Worked steps on a binder for an alcohol dehydrogenase-like domain from Rotaria

The target is the alcohol dehydrogenase-like N-terminal domain-containing protein from Rotaria. The binder is an 88-residue minibinder that meets it with two helices, helix 1 and helix 3. The site poses a mixed chemical problem. Greasy target residues (I98, F100, V118, L132) lie beside charged ones (R59, E76, D115, R116) and exposed backbone, so a binder must bury oil and still satisfy charge and polarity.

Every structure and every verdict below is computed; no affinity has been measured.

Target sequence: MASSEANERPRLISAMELVGAGGYDKLQIKKIPYREPNSDEVVIRVKFAGLNFADLMRRQGLYSPAPKFPYVPGFEASGVVEAIGSNVSQLAVGDRVIAFAGDGMWADLVTLSNDRCVKMPDNMSFEDGAALLVN
Starting binder sequence: SMSYFEFLVKIVDLLFNFLEDEGVIAEGPRIFLEEIKEELKEVIKNEGKMSDEDLKRAYRKLKKELRDALKEIMEAIREKREKREKEN

Co-folded model of the target and the binder:
């Protein structure tokens, strides 16, 4: 195999990490390990993530307990199912979904419980999906 | 294939799951979500008999109610955090 060395490194994804308490100066772009889904999880390729940073910080003041630093913020996103765990039956690879959780959406891929995802209607745009719950 | 109102029912279920996983015990947000879900069921029942204009109005109203419910969930989470921090 001409690329055997590539198979010995963990797959990495790009994400925005919040590395400490504070403002914009605590957000850093990082390469973090891809996390394989367990049997009840899915992996979403993020197309749009909701909220700008100011709105995130306002919501974070409401959210308790906060994840320990460092963590990837983002409460909501729209995207495409890239992988499913063995027990996932209501979603399939290629489905367009909204995902909603306490964190993790400011990344190329997010792995989360399938019950945090809802299949979007065929004619709903990713932009509209990610904005569904935004005031 | 799925109607927008059936989609919103699934969003209500997602918000119930979020509320449960965050350990929120306040009854207000749960009651609000149940009321929204019952309203959605009624719209779905009558969807074929409603004009496009009435459906658009119902959709906008229900989206606003879901956003209001999320605000209540987030406030309940904040109140839980503040109580826990004072006790620790």
């Amino acid at each position: 195999m001409a690329s055997s060395e590539a198979n010995e490194r963990p797959r990495l994804i790009s994400a925005m990490e919040l590395v400490g308490a504070g403002g914009y100066d605590k957000l850093q772009i990082k390469k973090i390990p891809y996390r394989e889904p367990n049997s009840d999880e899915v992996v979403i390729r993020v197309k749009f993530a909701g909220l700008n940073f100011a709105d995130l910080m306002r919501r974070q003041g409401l959210y308790s307990p906060a994840p320990k630093f460092p963590y990837v913020p983002g409460f909501e996103a729209s995207g495409v199912v890239e992988a499913i765990g063995s027990n996932v039956s209501q979603l399939a690879v290629g489905d367009r979904v909204i995902a909603f959780a306490g964190d993790g959406m400011w990344a190329d891929l997010v792995t989360l419980s399938n019950d945090r995802c809802v299949k979007m209607p065929d004619n709903m745009s990713f932009e509209d999906g990610a904005a569904l719950l935004v005031n | 294939s799925m109607s927008y109102f059936e989609f919103l029912v699934k969003i209500v279920d997602l918000l119930f799951n979020f509320l449960e996983d965050e350990g929120v015990i306040a009854e207000g947000p749960r009651i609000f979500l149940e009321e929204i879900k019952e309203e959605l069921k009624e719209v779905i029942k009558n969807e074929g008999k409603m004009s496009d204009e009435d459906l658009k109005r119902a959709y906008r109203k229900l989206k606003k109610e879901l956003r209001d419910a999320l605000k209540e969930i987030m406030e309940a989470i904040r109140e839980k955090r503040e109580k826990r921090e004072k006790e620790n």

In the starting model, the binder's F7, I11 and L14 on helix 1 cover I98, F100, V118 and L132 of the target, while helix 3 adds L70 against F100 and L133, and M74 against L62, Y63 and F75. Each step below tests a change against the running best, which at first is this starting design.

Problem: Take M2N/L70S/R84L, with M2 in the N-terminal loop and L70 and R84 on helix 3. Is this set of substitutions something I'd regret ordering, binding-wise?

Solution: Probably; predicted binding gets worse, and the starting design stays the running best. L70 lies against the target's F100 and L133, whereas S70 only grazes L133. R67 also loses its hydrogen bond to the backbone of V134. R84 touches nothing before or after, and position 2 makes only slight contact either way. A likely reason is that a small polar serine fills a greasy spot poorly, though the three changes were not separated.

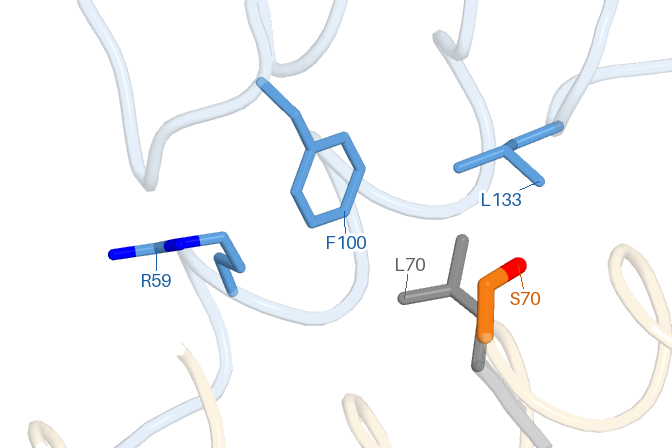
Close-up of L70S, with the old side chain in gray, the new one in orange and the target's R59, F100 and L133 in blue. Each close-up shows one of several predicted models, with close polar atoms joined by dashes; some don't hold up in repeat predictions, and the text doesn't count them.

Problem: M74 sits on helix 3. Is it correct to say that the M74R variant outperforms the running best in binding the target?

Solution: Incorrect; it is predicted to underperform, so M74 stays. Methionine covers the target's L62, Y63 and F75. Arginine keeps only F75 and comes near the target's R59, another positive charge. The probable cost is lost greasy contact plus repulsion between like charges.

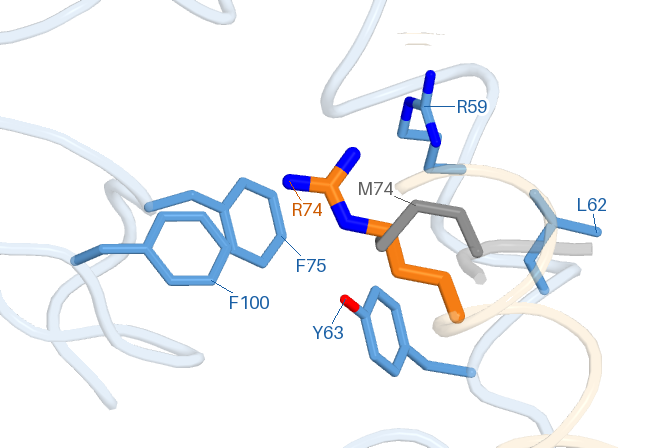
Close-up of M74R, with the target's R59, L62, Y63, F75 and F100 drawn.

Problem: K10A/F18Q/R78Y alters two positions on helix 1 and one on helix 3. What's the effect of this triple substitution on binding to the target?

Solution: Negative, and by a large margin in the prediction; the running best is unchanged. F18 rests on the target's F100, while Q18 touches A101 instead. A10 still reaches V118, and Y78 exchanges L62 for Y63 and P67. The whole binder also shifts, and F7 and I11 lose greasy contacts. Putting a polar glutamine where an aromatic ring met F100 plausibly hurts, but the shift and the other two changes blur the cause.

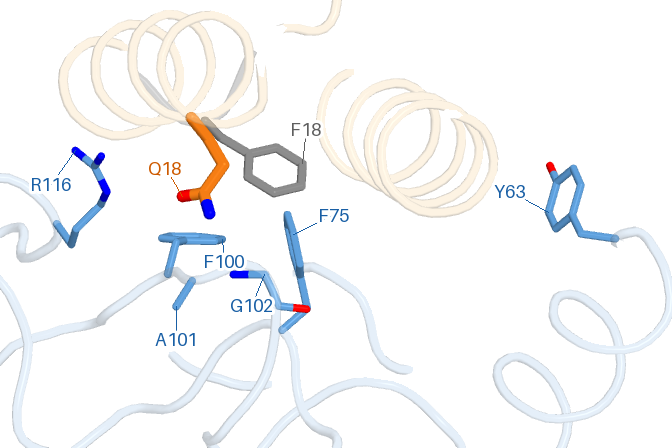
Close-up of F18Q, with the target's Y63, F75, F100, A101, G102 and R116 drawn.

Problem: Rate I11T/L70I/I73V, one position on helix 1 and two on helix 3, as a modification to the binder's binding.

Solution: Beneficial, most likely; the model predicts better binding, and all three substitutions are carried forward. The binder settles into a shifted pose. T11 now meets the target's I98 and F100 rather than V118 and L132, and I70 touches E76, F100 and L132. L66 and R67 gain contact with L132. Position 73 touches nothing in either model. The gain may come from the new fit as a whole, and no single change can claim it.

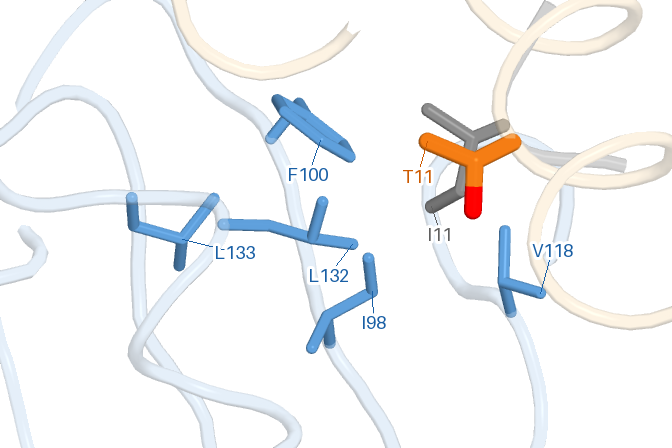
Close-up of I11T, with the target's I98, F100, V118, L132 and L133 drawn.

Problem: F7 sits on helix 1. We are trying to decide which designs to keep, so may I ask whether the F7Y variant should bind the target worse than the running best?

Solution: No, about the same as the running best, as far as the model can tell; F7 is kept. Tyrosine still covers I98, V118, M120, P121 and M124, and its side chain adds a hydrogen bond to the backbone of G129. In return, contact with K119 and L132 disappears. The extra polar bond and the lost contacts plausibly cancel.

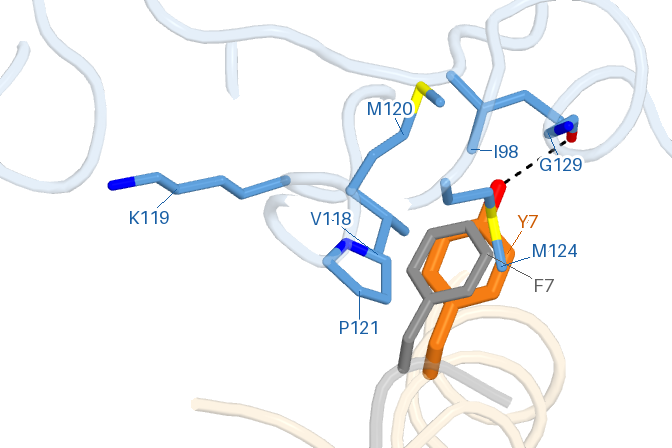
Close-up of F7Y, with the target's I98, V118, K119, M120, P121, M124 and G129 drawn.

Problem: L14 lies on helix 1. Is L14A something I'd regret ordering, binding-wise?

Solution: Probably; binding is predicted to get worse, and L14 remains. Leucine spreads over the target's F100, R116, C117 and V118, while alanine only brushes F100, D115 and V118. Elsewhere, Y4 loses a hydrogen bond to the backbone of N123. The simplest inference is that the shorter side chain leaves greasy surface uncovered.

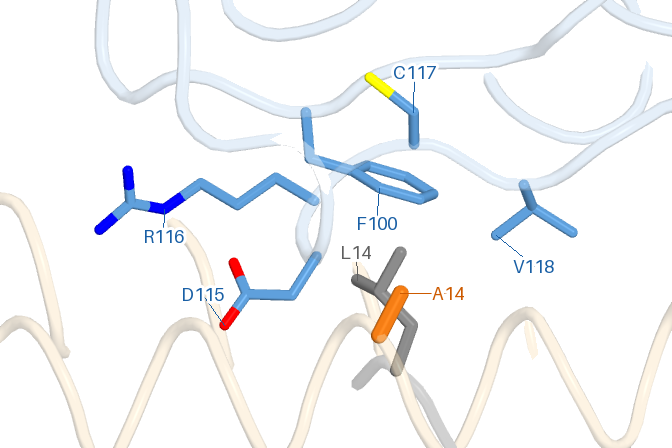
Close-up of L14A, with the target's F100, D115, R116, C117 and V118 drawn.

Problem: S1T/L15N pairs a change in the N-terminal loop with one on helix 1. Is it correct to say that this variant outperforms the running best in binding the target?

Solution: Incorrect; it is predicted to underperform badly, and neither change is kept. L15 sits against the target's F100, which N15 only skims. T1 gains contact with D122. F7, L8 and T11 each lose a contact with the target. A polar asparagine is a poor partner for an aromatic ring, which may explain part of the fall, though the pair was not split.

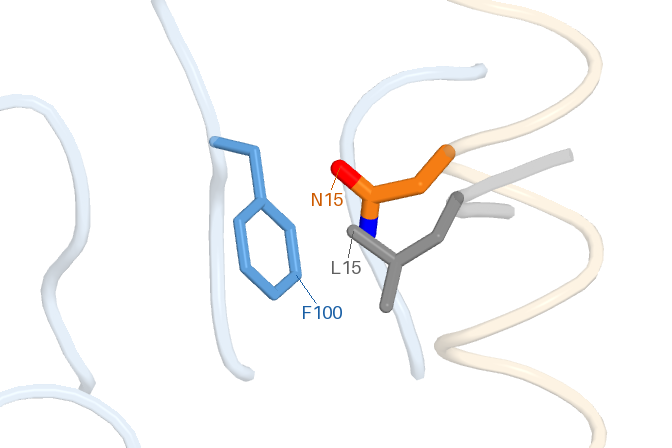
Close-up of L15N, with the target's F100 drawn.

Problem: M74R returns, now in the background that carries T11, I70 and V73. What's its effect on binding to the target?

Solution: Positive, by prediction; R74 joins the running best. In this background M74 touches only F75 of the target. R74 keeps F75 and adds a salt bridge with E76. Earlier the same arginine lay near the positively charged R59; here it meets a negative partner, which probably accounts for the different result.

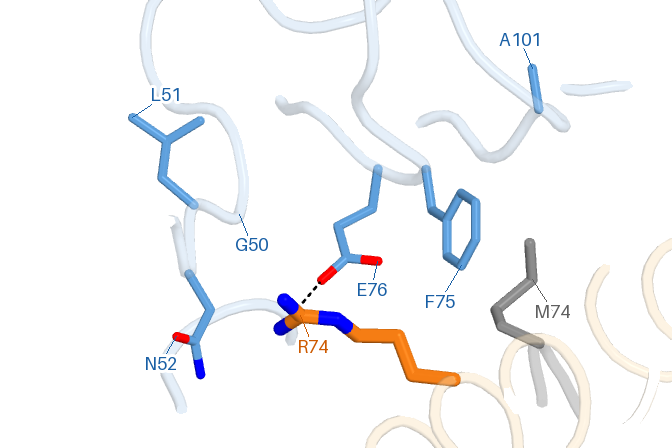
Close-up of M74R in the newer background, with the target's G50, L51, N52, F75, E76 and A101 drawn.

Problem: Rate Y4A/I70Y, one change on helix 1 and one on helix 3, as a modification to the binder's binding.

Solution: Harmful, most likely, and severely so in the prediction; Y4 and I70 stay. Y4 covers the target's P121, N123 and M124 and bonds to the backbone of N123; A4 touches nothing. Y70 gains a hydrogen bond to E76 and keeps F100, but the pose moves. Losing the tyrosine's aromatic and polar contacts probably matters, although the bulkier residue at 70 may share the blame.

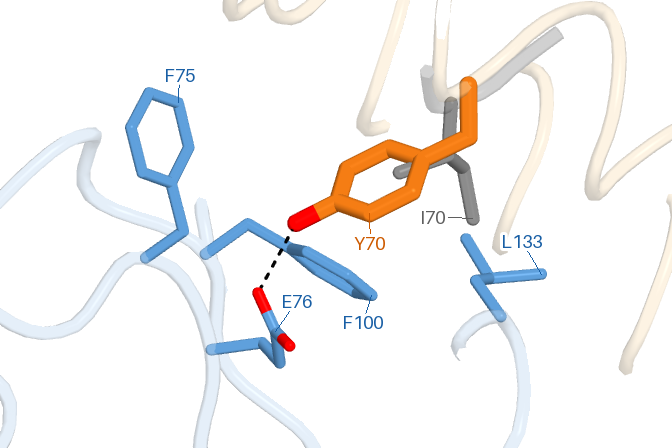
Close-up of I70Y, with the old binder laid onto the new pose and the target's F75, E76, F100 and L133 drawn.

Problem: L14A is tried again, this time joined to R67Q on helix 3. May I ask whether the L14A/R67Q variant should bind the target worse than the running best?

Solution: No, it should bind better, according to the prediction, and both substitutions are carried forward. A14 keeps the target's F100 and R116 while giving up C117 and V118. Q67 still touches L132 and adds a hydrogen bond to the backbone of A131. T11 gains F100 and L132, and N17 now bonds to the backbone of D115. The added polar bonds may outweigh the smaller side chain at 14, but the pair cannot be divided.

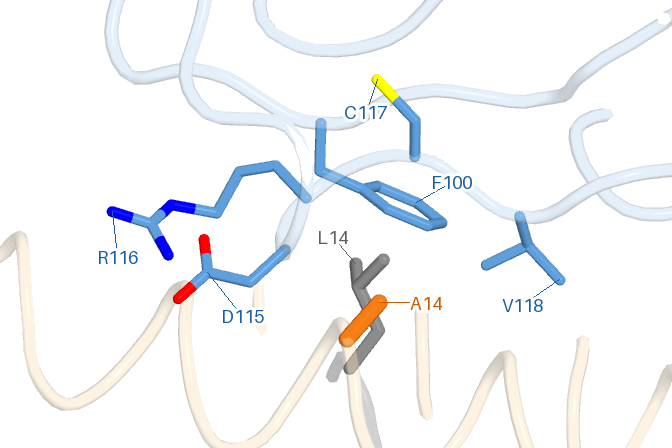
Close-up of L14A in the newer background, with the target's F100, D115, R116, C117 and V118 drawn.

Problem: Is L15T/F18W/Q67V, with two changes on helix 1 and one on helix 3, something I'd regret ordering, binding-wise?

Solution: Probably; predicted binding gets far worse, and the running best stands. T15 only grazes the target's F100, which L15 covers. W18 keeps F75, F100 and A101 and gains a hydrogen bond to the backbone of A101. V67 holds L132 but, having no polar group in its side chain, loses the bond to the backbone of A131. That loss and the thinner cover at 15 are plausible costs, not separated here.

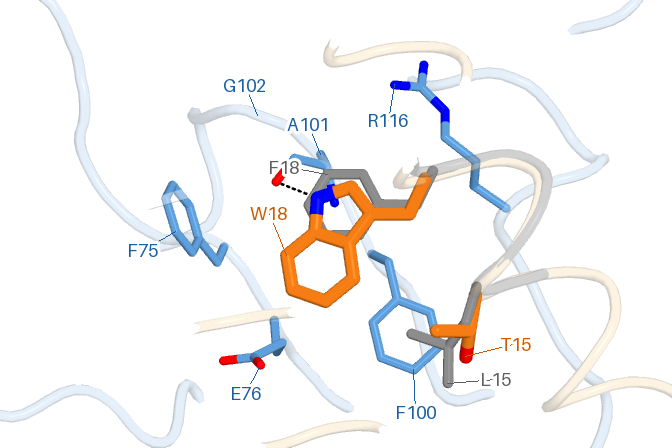
Close-up of F18W and L15T, with the target's F75, E76, F100, A101, G102 and R116 drawn.

Problem: L15Y/L66R/E82Y changes one position on helix 1 and two on helix 3. Is it correct to say that this variant outperforms the running best in binding the target?

Solution: Incorrect; it is predicted to underperform by a wide margin, and is dropped. Y15 leaves the target's F100 for Y63, with a hydrogen bond there. R66 still touches L132. E82 has a salt bridge with R59, and Y82 has no contact at all. The pose shifts too. Removing the negative charge opposite R59 is one likely cost among several.

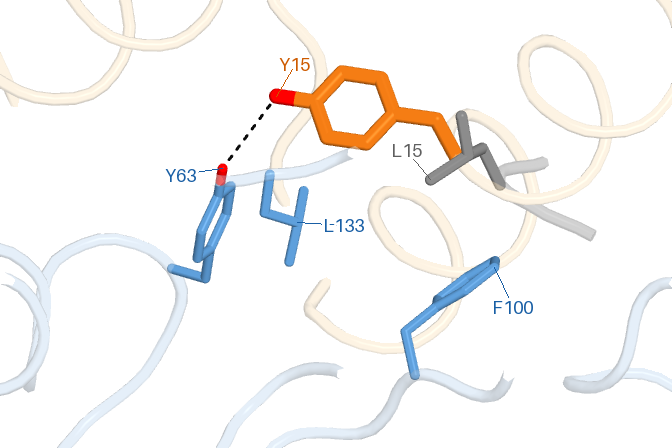
Close-up of L15Y, with the target's Y63, F100 and L133 drawn.

Problem: S3F/A14W puts large aromatic residues in the N-terminal loop and on helix 1. What's the effect on binding to the target?

Solution: Negative, strongly so in the prediction; S3 and A14 remain. Before the change, A14 rests on the target's F100 and R116, and S3 only skims P121. For the variant, the model cannot place the binder with confidence, so its new contacts cannot be read. Tryptophan may simply be too large where alanine fits, but this stays a guess.

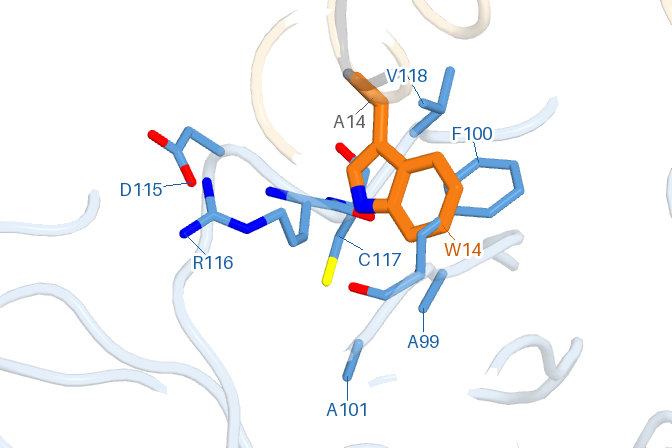
Close-up of A14W, with the variant laid onto the earlier design's pose and the target's A99, F100, A101, D115, R116, C117 and V118 drawn.

Problem: Rate E22H/K63A, one change on helix 1 and one on helix 3, as a modification to the binder's binding.

Solution: Harmful, most likely, with a large predicted loss; neither is kept. Position 22 only skims the target's G102 in both models. K63 rests on A131, while A63 just grazes L132. Elsewhere, T11 loses L132 and N17 loses its bond to the backbone of D115. The shorter side chain at 63 gives less cover, yet these contacts do not fully explain so large a drop.

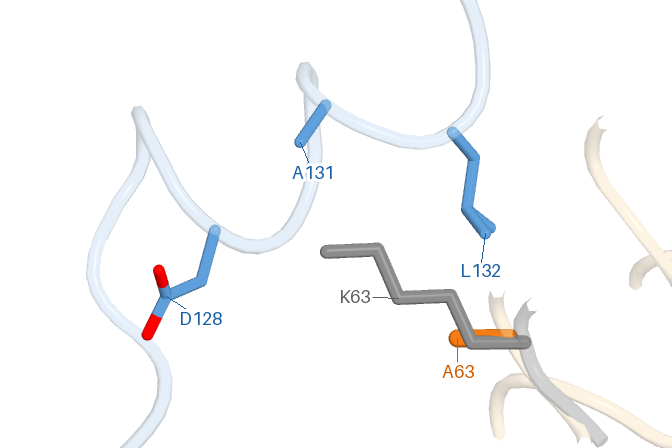
Close-up of K63A, with the target's D128, A131 and L132 drawn.

Problem: E22L/L66I/R74K changes helix 1 once and helix 3 twice. May I ask whether this variant should bind the target worse than the running best?

Solution: Yes, far worse than the running best, by prediction, and it is set aside. K74 keeps both F75 and the salt bridge with the target's E76, and I66 keeps L132. L22 loses only a slight touch. The clearer losses are elsewhere: R78 gives up its salt bridge with D55, and I70 leaves L132. The contacts at the changed positions do not account for the result.

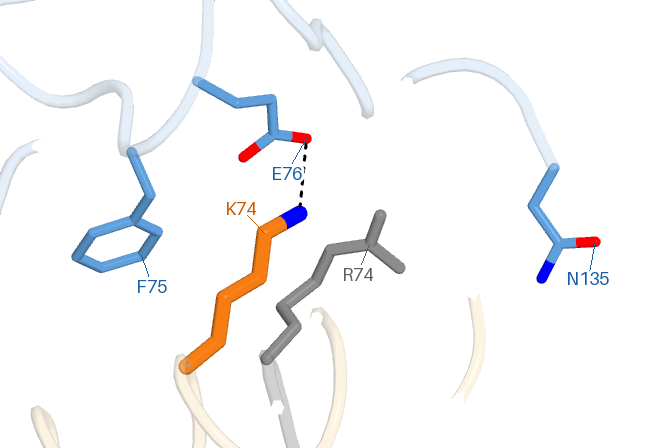
Close-up of R74K, with the target's F75, E76 and N135 drawn.

Problem: Is S1Y/Q67H/R81S, one loop change and two on helix 3, something I'd regret ordering, binding-wise?

Solution: Probably; binding is predicted to get much worse, and the running best holds. R81 covers the target's Y63 and F75 and bonds to the backbone of G102, while S81 only brushes Y63. H67 trades its bond to the backbone of A131 for one to V134. Position 1 is free of contact throughout. The short serine cannot replace the arginine's reach, a plausible cost within an unseparated trio.

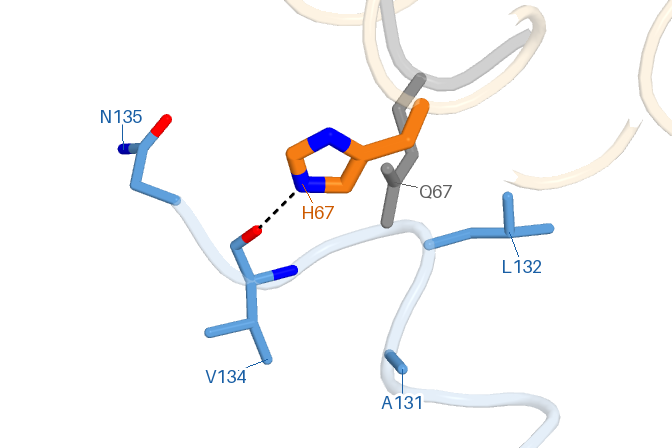
Close-up of Q67H, with the target's A131, L132, V134 and N135 drawn.

Problem: L15I/N17D/R74M changes helix 1 twice and helix 3 once. Is it correct to say that this variant outperforms the running best in binding the target?

Solution: Incorrect; it is predicted to underperform heavily, and nothing is carried forward. I15 keeps the target's F100. N17 bonds to the backbone of D115, but D17 only grazes R116. M74 keeps F75 and loses the salt bridge with E76. Placing a negative charge near D115 and removing a positive one near E76 both look unfavorable, though their shares are unknown.

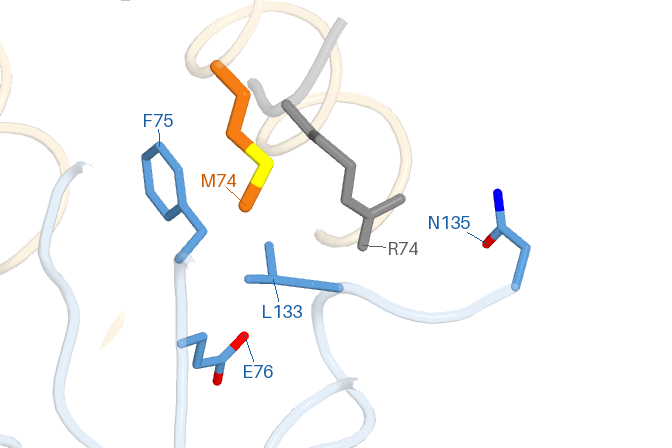
Close-up of R74M, with the target's F75, E76, L133 and N135 drawn.

Problem: F18L/K83E pairs a helix 1 change with one in a loop. What's the effect on binding to the target?

Solution: Neutral, by prediction; the running best is retained. L18 still covers the target's F75, F100 and A101, exchanging G102 for R116. Position 83 touches nothing in either model. Leucine is also greasy, which probably lets it stand in for phenylalanine here.

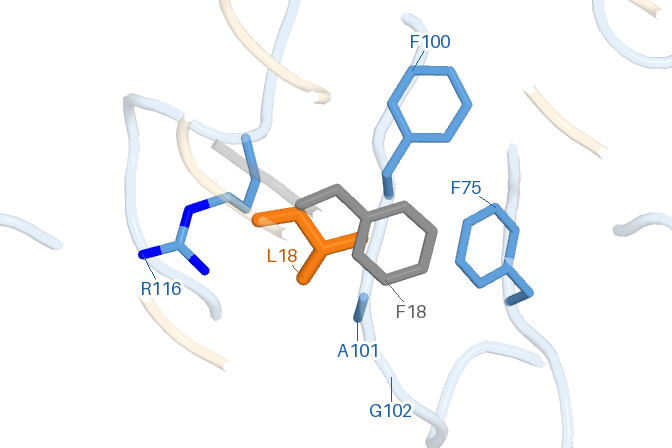
Close-up of F18L, with the target's F75, F100, A101, G102 and R116 drawn.

Problem: Rate S1K/L8M, one change in the N-terminal loop and one on helix 1, as a modification to the binder's binding.

Solution: Harmful, most likely, in the model's prediction; S1 and L8 stay. L8 rests on the target's L132, and M8 loses that contact. K1 gains only a slight touch on N123. T11 also leaves L132, and K63 leaves A131. Thinner greasy cover around L132 is the likeliest reason, with the two changes untested apart.

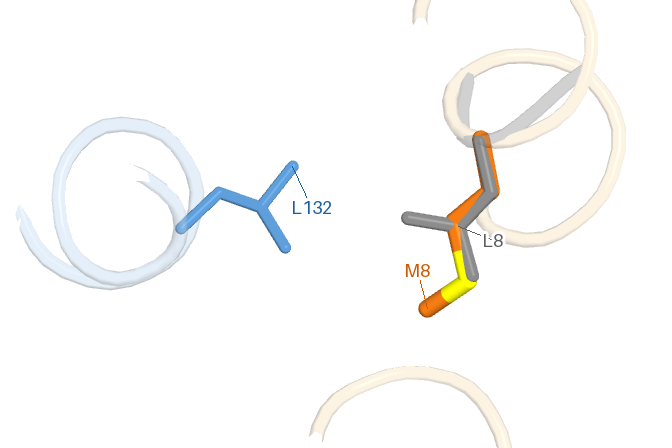
Close-up of L8M, with the target's L132 drawn.

The overall best is therefore the design carrying I11T/L70I/I73V, M74R and L14A/R67Q, predicted to bind far better than the starting design.

Final binder sequence: SMSYFEFLVKTVDALFNFLEDEGVIAEGPRIFLEEIKEELKEVIKNEGKMSDEDLKRAYRKLKKELQDAIKEVREAIREKREKREKEN

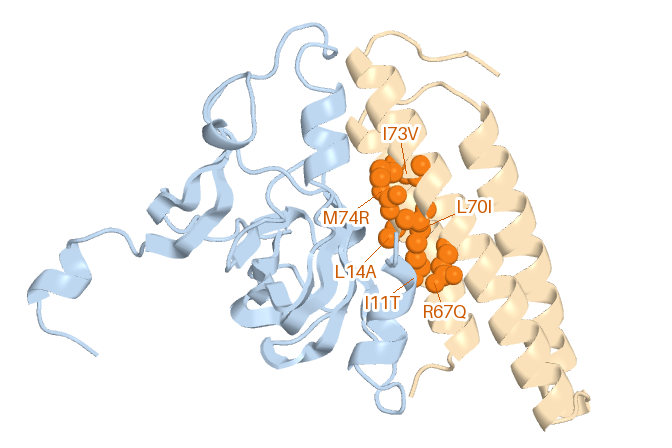
The whole final complex, with the target in pale blue, the binder in pale orange and the side chains that differ from the start as orange spheres.

What does this target want from a binder? The predictions favor a greasy face on helix 1. F7 covers I98, V118, P121, M124 and L132, and tyrosine serves about equally there. L8 reaches L132, and Y4 covers P121, N123 and M124. Position 15 favors leucine against F100: asparagine, threonine, tyrosine and isoleucine all appear only in much poorer variants, though always with other changes. Position 18 wants a greasy side chain, and leucine seems as good as phenylalanine.

Position 14 depends on its surroundings. Alanine is predicted to hurt alone but is part of a better design beside Q67, while tryptophan appears only in a poor pair. On helix 3, isoleucine at 70 suits F100 and L132; serine and tyrosine there came in weaker sets.

Polar side chains earn their place where they have a partner: N17 at the backbone of D115, Q67 at that of A131, and R81 at that of G102. Charges should face their opposites: D21 toward R116, E75 and E82 toward R59, R78 toward D55, and R74 toward E76. R74 shows why pose matters, since the same arginine is predicted to hurt when it lies near R59.

The predictions advise against small or polar residues over F100, an acid beside D115, and a positive charge facing R59 without compensation. Where changes came together, treat these as leads to test one at a time.